The target was an acyl carrier protein from Streptomyces: MSSTARRVREVLVSRLADWYGVAPEEVTDDRPFAEYGLTSRDSVVLTALLGRATGRQLPATLLWETPTPAALIAALTAEEEEERPAADGVTARPEDGRPGPATAPGRSPAGGSTGGPPT

The starting design was a 93-residue minibinder: SNIADELMNALKKVKKVIDALDGKSKKFIKKILTDFRKFVKRTLKKLKDAGDDSAKARIEKRVRRFAINLIDELIELLKNPDELKKLVDIVVN

Computed backbone of the complex, before any changes:
Amino acid sequence: MSSTARRVREVLVSRLADWYGVAPEEVTDDRPFAEYGLTSRDSVVLTALLGRATGRQLPATLLWETPTPAALIAALTAEEEEERPAADGVTARPEDGRPGPATAPGRSPAGGSTGGPPT
Amino acid sequence: SNIADELMNALKKVKKVIDALDGKSKKFIKKILTDFRKFVKRTLKKLKDAGDDSAKARIEKRVRRFAINLIDELIELLKNPDELKKLVDIVVN
Repeated sequence: MSSTARRVREVLVSRLADWYGVAPEEVTDDRPFAEYGLTSRDSVVLTALLGRATGRQLPATLLWETPTPAALIAALTAEEEEERPAADGVTARPEDGRPGPATAPGRSPAGGSTGGPPT
Repeated sequence: SNIADELMNALKKVKKVIDALDGKSKKFIKKILTDFRKFVKRTLKKLKDAGDDSAKARIEKRVRRFAINLIDELIELLKNPDELKKLVDIVVN
């Protein structure tokens, strides 16, 4: 479980218990927030608290768009992956400006014309 | 669309009242209104792109219900300054 998922669950459990008396074990990932009695006001406050807990600016309407803990966590972890600017996008595009191993000796693998993994 | 105009008019009524609030409370409510306006714009774009009238009607109904509930809750908060201050303290602190 990611640290984002843990922090999100801690905030959710704390707020649902404090505001609605929901026991921590009653908070499940697939249960819509509305089933606990979450109001529009409380969903806005909860979103602000989630933003502070995760270090993010979140739209006040987030819980309308992600109505369960599972959907919320998935959306937030997907955004983390998209906000890593160099890691996955760059490696997924073999260098347009660099000839592939087929045209230049790349790393000392099976030759520059190879698709071999780095050694 | 008609729903976007209805929602913006309701928000204008709330905005008139929030101008009398202190700085932190005013910023809190203004952020909510700003994020809601962005949500409305995104949702109207989804309505234009939706494939059939039934899907459009369902999306519009859900947005209208959410917006009405949010505006009603904001109005109640503005009537209860102690409750508003409590919420602002939670968010700011």

The site on the target comprised Ser40, Arg41, Val44, Val45, Ala48, Leu49, Arg52, Trp64 and Glu65 in helices, and Thr39, Leu58, Pro59, Ala60 and Thr61 in loops. All structures were computed, and every binding outcome was a prediction drawn from them rather than a measurement. Each mutant was built on and compared with the best design so far, called the reference.

With F39M engineered into helix 2, the binder was predicted to be an essentially unchanged partner. Neither the phenylalanine nor the methionine version could be placed reliably on the target, so there were no contacts to interpret. The starting design remained the reference.

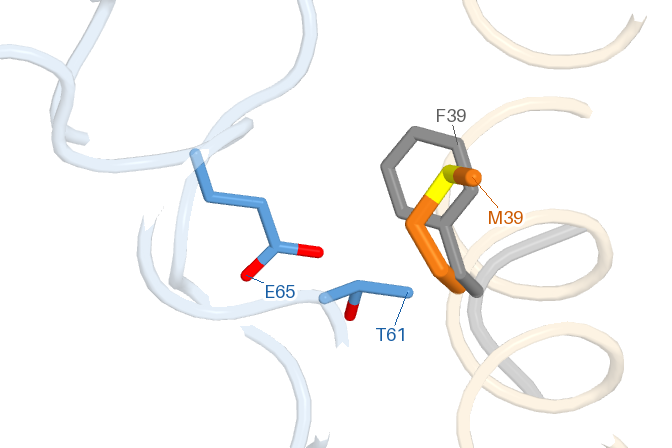
F39M near target Thr61 and Glu65, with the old binder laid onto the new pose, the old side chain gray, the new one orange and target residues blue. Throughout, dashed lines are the polar contacts of just the one model drawn; a bond that most other predictions lack is treated as absent in the text.

The predicted effect of F66Y, in helix 3, was stronger binding. The binder now adopted a defined pose, with Tyr66 lying against target Trp64 and its backbone hydrogen-bonded to target Ser40. A more polar ring may have suited this spot, although the added hydroxyl had no identified partner. This mutant became the reference.

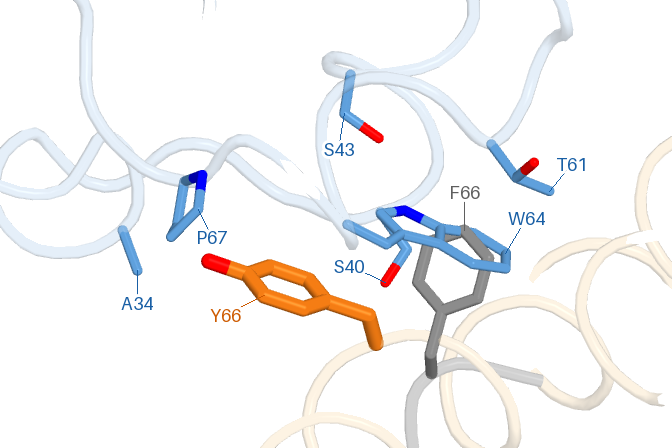
F66Y among target Ala34, Ser40, Ser43, Thr61, Trp64 and Pro67.

With F36L included, the binder was expected to outbind the reference. Both side chains reached from helix 2 to target Trp64, but new contacts appeared on helix 3: binder Asn69 hydrogen-bonded to target Ser40, and binder Leu70 met target Arg41. The smaller leucine perhaps let the neighboring helix settle closer. F36L was carried forward.

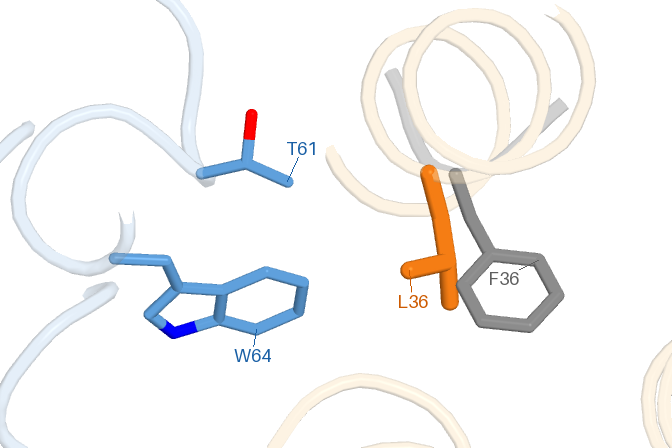
F36L beside target Thr61 and Trp64, with the old binder laid onto the new pose.

What F39W/Y66H did to modeled binding was strengthen it greatly. Binder Trp39 kept the phenylalanine's contacts with target Thr61 and Trp64 and added a hydrogen bond to target Glu65, as an indole NH can. Binder His66 stayed against target Trp64. The salt bridge to Glu65 passed from binder Arg42 to Arg62, while binder Glu73 gained contact with target Ser40 and binder Leu70 left target Arg41. Neither replacement could be credited alone, and both entered the reference.

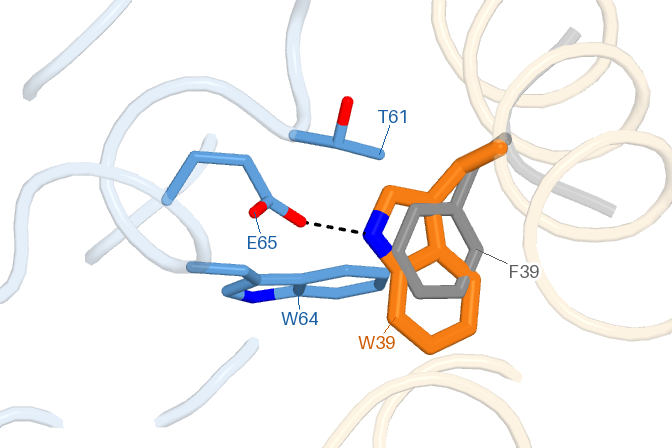
F39W with target Thr61, Trp64 and Glu65.

Introducing L87T in helix 4 left predicted binding steady. Leucine had rested against target Arg41, whereas the shorter threonine only grazed target Val45. The leucine contact apparently contributed little, and the reference was retained.

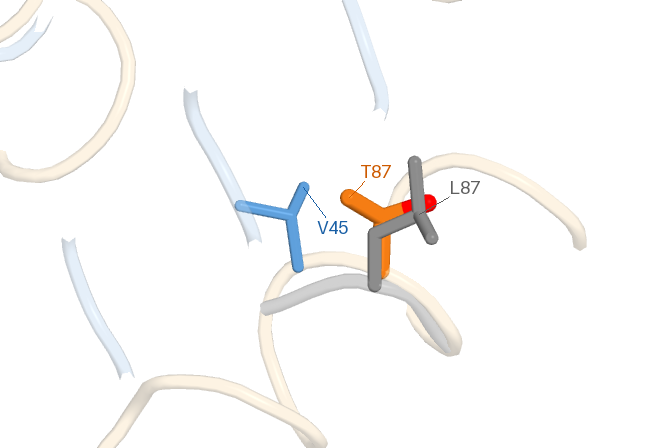
L87T near target Val45, with the old binder laid onto the new pose.

Once D35N/H66R was built in, the target was predicted to find the binder a far looser partner. In the reference, Asp35 on binder helix 2 lay against target Pro59 and Ala60 and hydrogen-bonded to the Ala60 backbone, while binder His66 met target Trp64. The mutant had no reliable pose, so contacts could not apportion the loss. It was set aside.

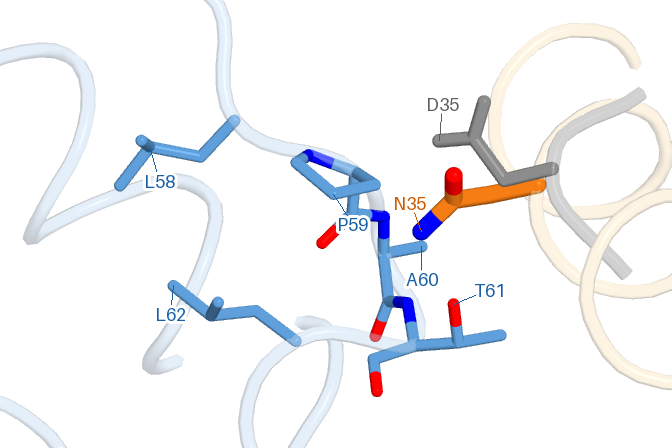
D35N beside target Leu58, Pro59, Ala60, Thr61 and Leu62, with the mutant laid onto the earlier design's pose.

The computed effect of L87D was binding neither stronger nor weaker. Aspartate exchanged leucine's packing against target Arg41 for a salt bridge and also touched target Val45. Binder Ile90 reached Val45 too, and binder Glu73 bonded to the target Ser40 backbone. An exposed ion pair may only repay the cost of displacing water, which could explain the lack of gain. Leucine stayed.

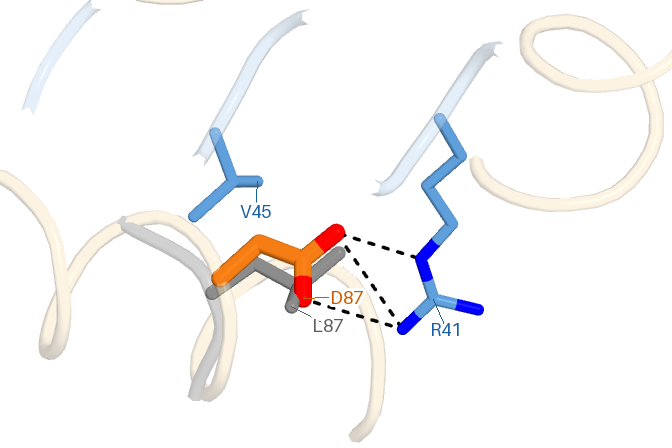
L87D with target Arg41 and Val45.

Carrying E73Q/V91D, the binder was expected to underperform the reference. On helix 3, Gln73 preserved glutamate's contacts with target Arg41 and bonded to the target Ser40 backbone. On helix 4, Val91 had packed against target Ala48 and bonded through its backbone to target Arg52, but aspartate scarcely reached either. Despite new contacts from binder Arg65 and Leu87, hydrogen bonds from binder Arg62 and Asn69 were lost. A charge beside the nonpolar Ala48 was a plausible but unisolated cause, and the pair was dropped.

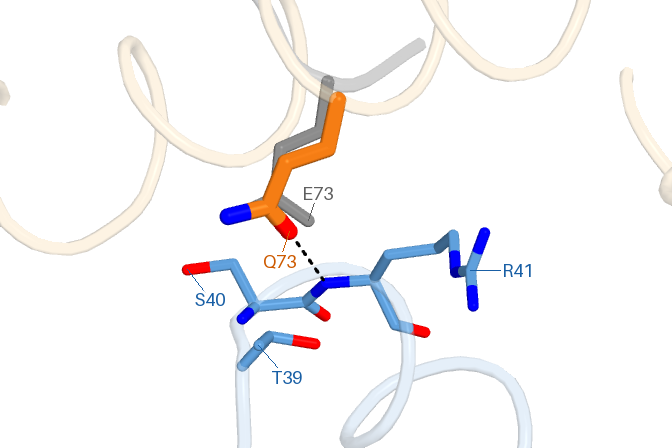
E73Q with target Thr39, Ser40 and Arg41.

What D35V did to predicted binding was weaken it severely. No dependable pose remained. Valine's branched, nonpolar side chain could not reproduce aspartate's hydrogen bond to the target Ala60 backbone, suggesting that this loop needed a polar partner. Asp35 was kept.

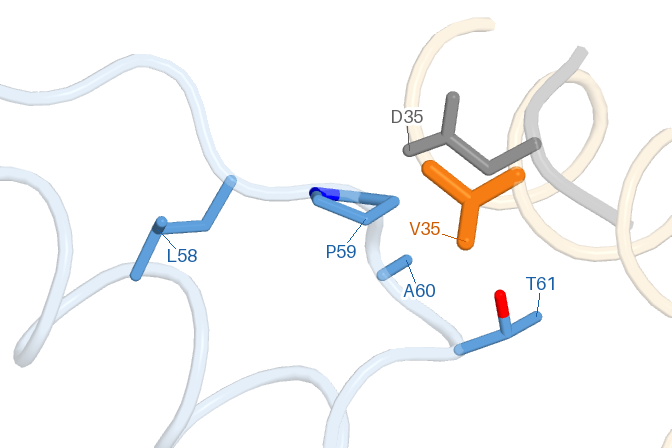
D35V beside target Leu58, Pro59, Ala60 and Thr61, with the mutant laid onto the earlier design's pose.

Introducing L70Q in helix 3 gave much looser binding in the model. Leucine had nestled among target Ser40, Val44 and Trp64. Glutamine hydrogen-bonded to Trp64 and, through its backbone, to Ser40, but lost Val44. Although some packing appeared elsewhere, binder His66 left Trp64, and binder Arg62 lost its links to target Trp64 and Glu65. New hydrogen bonds seemed a poor exchange for covering a hydrophobic patch, and the mutant was discarded.

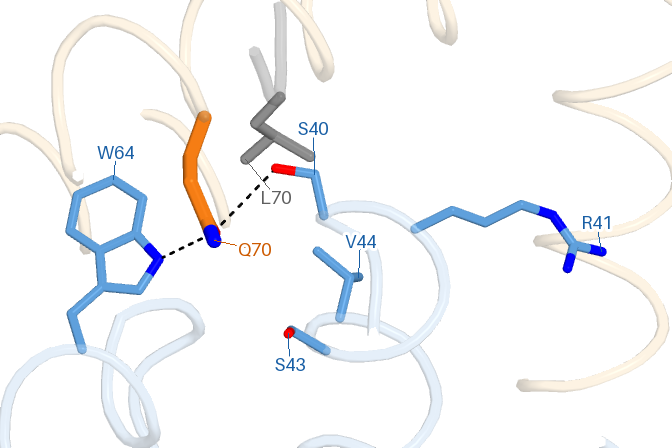
L70Q among target Ser40, Arg41, Ser43, Val44 and Trp64.

With W39Y/V91Y engineered in, the binder was predicted to be a much looser partner. Binder Tyr39 still contacted target Thr61 and Trp64 but made no hydrogen bond to target Glu65, which also lost its salt bridge with binder Arg62. Binder Tyr91 stayed on target Ala48 without the backbone bond to target Arg52. Packing alone appeared insufficient, though either replacement could have been responsible. Neither was kept.

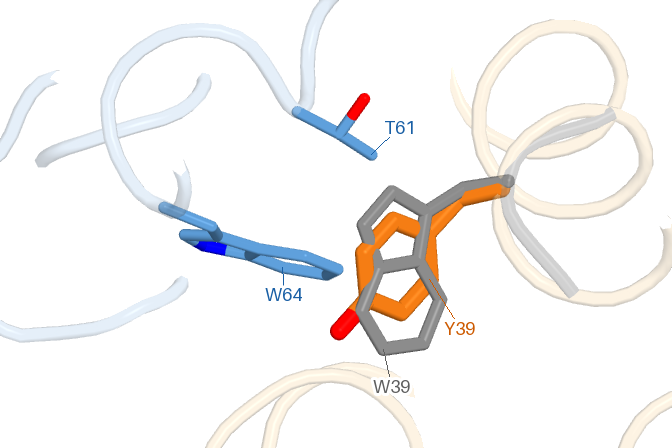
W39Y beside target Thr61 and Trp64, with the old binder laid onto the new pose.

The expected effect of V92L was little change in binding. At the end of helix 4, valine had only brushed target Arg52, whereas leucine hydrogen-bonded to it through the binder backbone. Helix ends often fray, which may have limited the value of that bond. The reference stood.

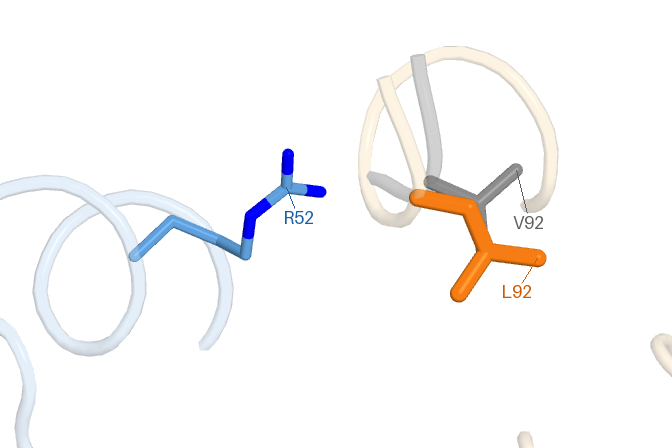
V92L with target Arg52.

With H66R/L87M included, the binder was predicted to track the reference closely. Binder Arg66 lay against target Trp64 as histidine had, plausibly because its flat guanidinium group suited an aromatic face. Binder Met87 kept contact with target Arg41 and extended to target Val45. Arginine was thus tolerated at position 66, at least alongside Met87, but the pair was not adopted.

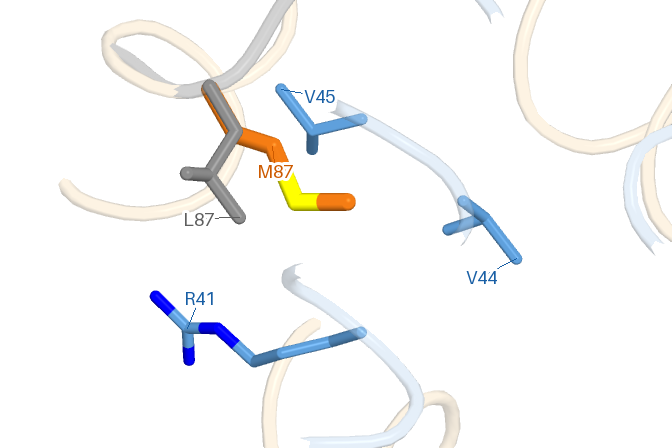
L87M near target Arg41, Val44 and Val45, with the old binder laid onto the new pose.

What E83R did to computed binding was leave it about as it was. On helix 4, a salt bridge with target Arg41 gave way to two neighboring positive charges. Solvent screening and side-chain flexibility may have softened the reversal. As with L87D, charge pairing with Arg41 seemed to matter little, and the reference was unchanged.

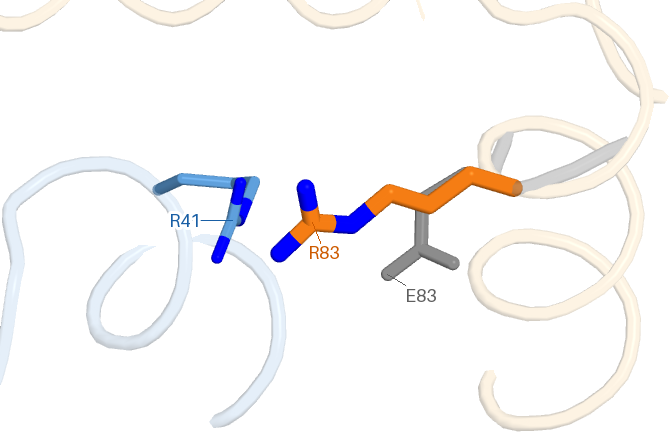
E83R with target Arg41.

Introducing L70T gave looser predicted binding. Threonine retained leucine's contacts with target Val44 and Trp64 but not with target Ser40, which also lost its hydrogen bond to binder Asn69 and its packing with binder Glu73. Together with L70Q, this suggested that the position needed both reach and hydrophobic character. Leucine was retained.

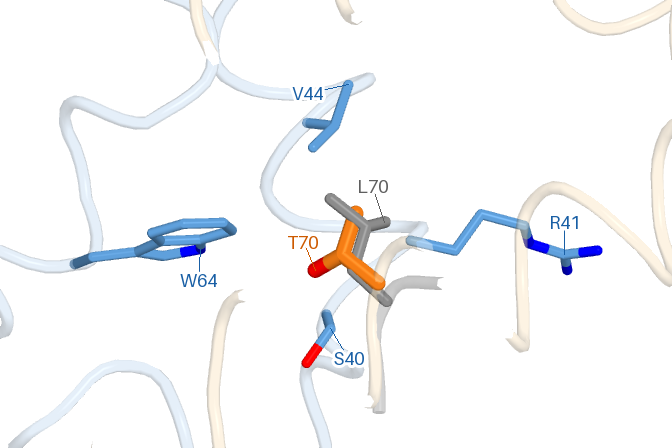
L70T among target Ser40, Arg41, Val44 and Trp64.

With D35N alone built in, the target was expected to find the binder a looser partner. Asparagine kept aspartate's contacts with target Pro59 and Ala60, including the hydrogen bond, so local contacts did not explain the decline. Farther away, binder Glu73 gained a bond to the target Ser40 backbone, but binder Arg62 lost its bond to the target Trp64 backbone and binder Leu87 left target Arg41. A carboxylate may accept a backbone hydrogen bond more strongly than an amide, consistent with valine faring worse still. The replacement was rejected.

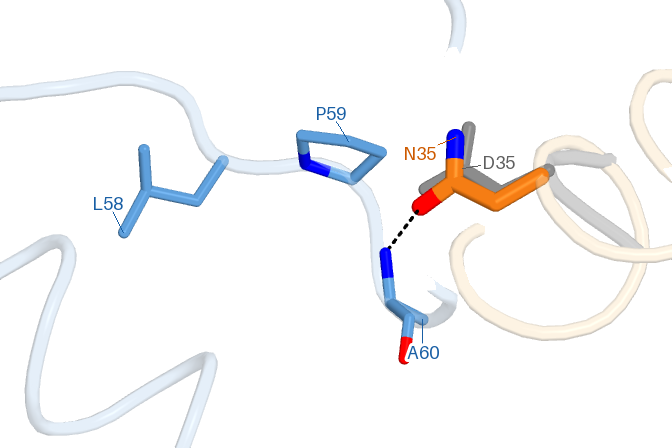
D35N beside target Leu58, Pro59 and Ala60, with the old binder laid onto the new pose.

The predicted effect of H66S/N69F was far weaker binding. Binder Ser66 still touched target Trp64, though serine offers less surface than a ring. Binder Phe69 hardly met target Ser40 and could not replace asparagine's side-chain hydrogen bond. Either change on helix 3 might have caused the loss, and neither was carried forward.

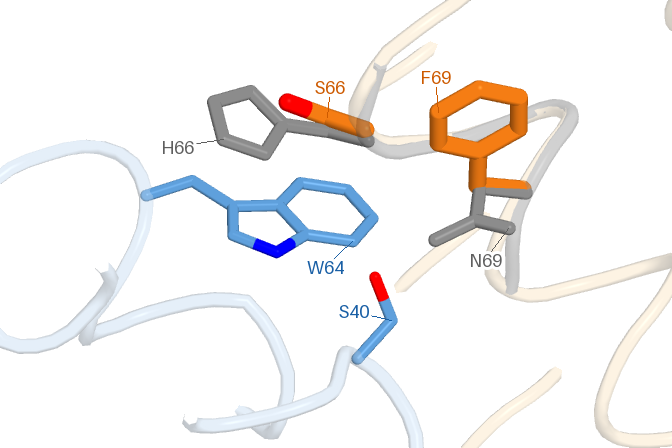
H66S/N69F with target Ser40 and Trp64.

Bearing W39F/H66F, the binder was expected to fall far short of the reference. Binder Phe39 retained target Thr61 but lost Trp64 and the hydrogen bond to Glu65. Binder Phe66 contacted both Thr61 and Trp64, yet binder Leu36 and Leu70 came away from Trp64, and binder Arg62 lost its salt bridge to Glu65. Restoring both original phenylalanines seemed to disturb the whole cluster, although their separate effects were unresolved. The reference stayed.

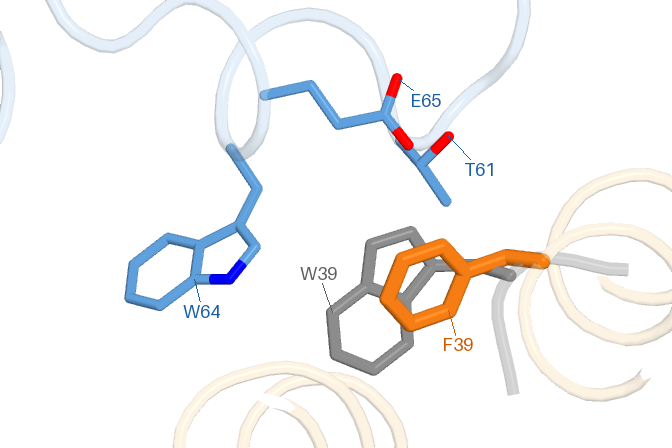
W39F with target Thr61, Trp64 and Glu65.

The best design overall was therefore F36L/F39W/F66H relative to the start: SNIADELMNALKKVKKVIDALDGKSKKFIKKILTDLRKWVKRTLKKLKDAGDDSAKARIEKRVRRHAINLIDELIELLKNPDELKKLVDIVVN

Its interface was modeled with confidence, and it was predicted to bind far better than the starting design.

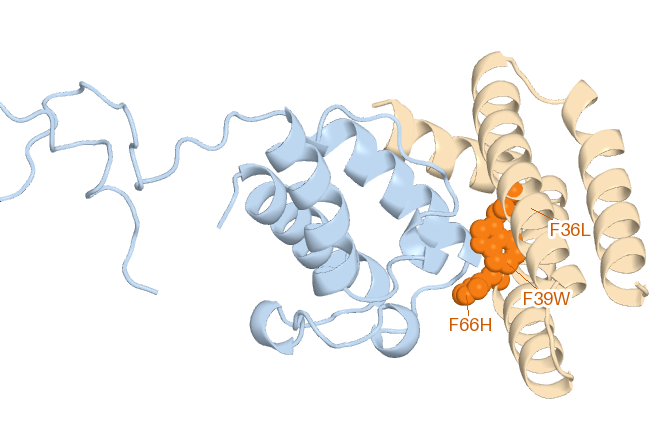
The final complex, with the target pale blue, the binder pale orange and the side chains changed by F36L/F39W/F66H as orange spheres.

The predictions favored a binder that surrounded target Trp64 with close packing and satisfied the polar groups around it. Binder Leu36, Trp39, His66 and Leu70 formed that cluster. Leucine was preferred to phenylalanine at position 36, and to glutamine or threonine at position 70, where it also covered target Val44. Tryptophan at 39 with histidine at 66 was the favored pairing, with Trp39 and binder Arg62 both engaging target Glu65. Position 66 appeared to suit a flat side chain with some polarity.

Around this center, the models favored aspartate at binder position 35 for the target Ala60 backbone. Paired replacements also suggested, less firmly, keeping a hydrogen-bonding side chain at 69 for target Ser40 and a small hydrophobic one at 91 for target Ala48. Binder positions 83, 87 and 92 tolerated the replacements tried, and an added salt bridge to target Arg41 brought no predicted gain. The changes to avoid were a polar residue at 70, loss of the carboxylate at 35, and combinations that gave up Trp39 and the binder's links to target Glu65.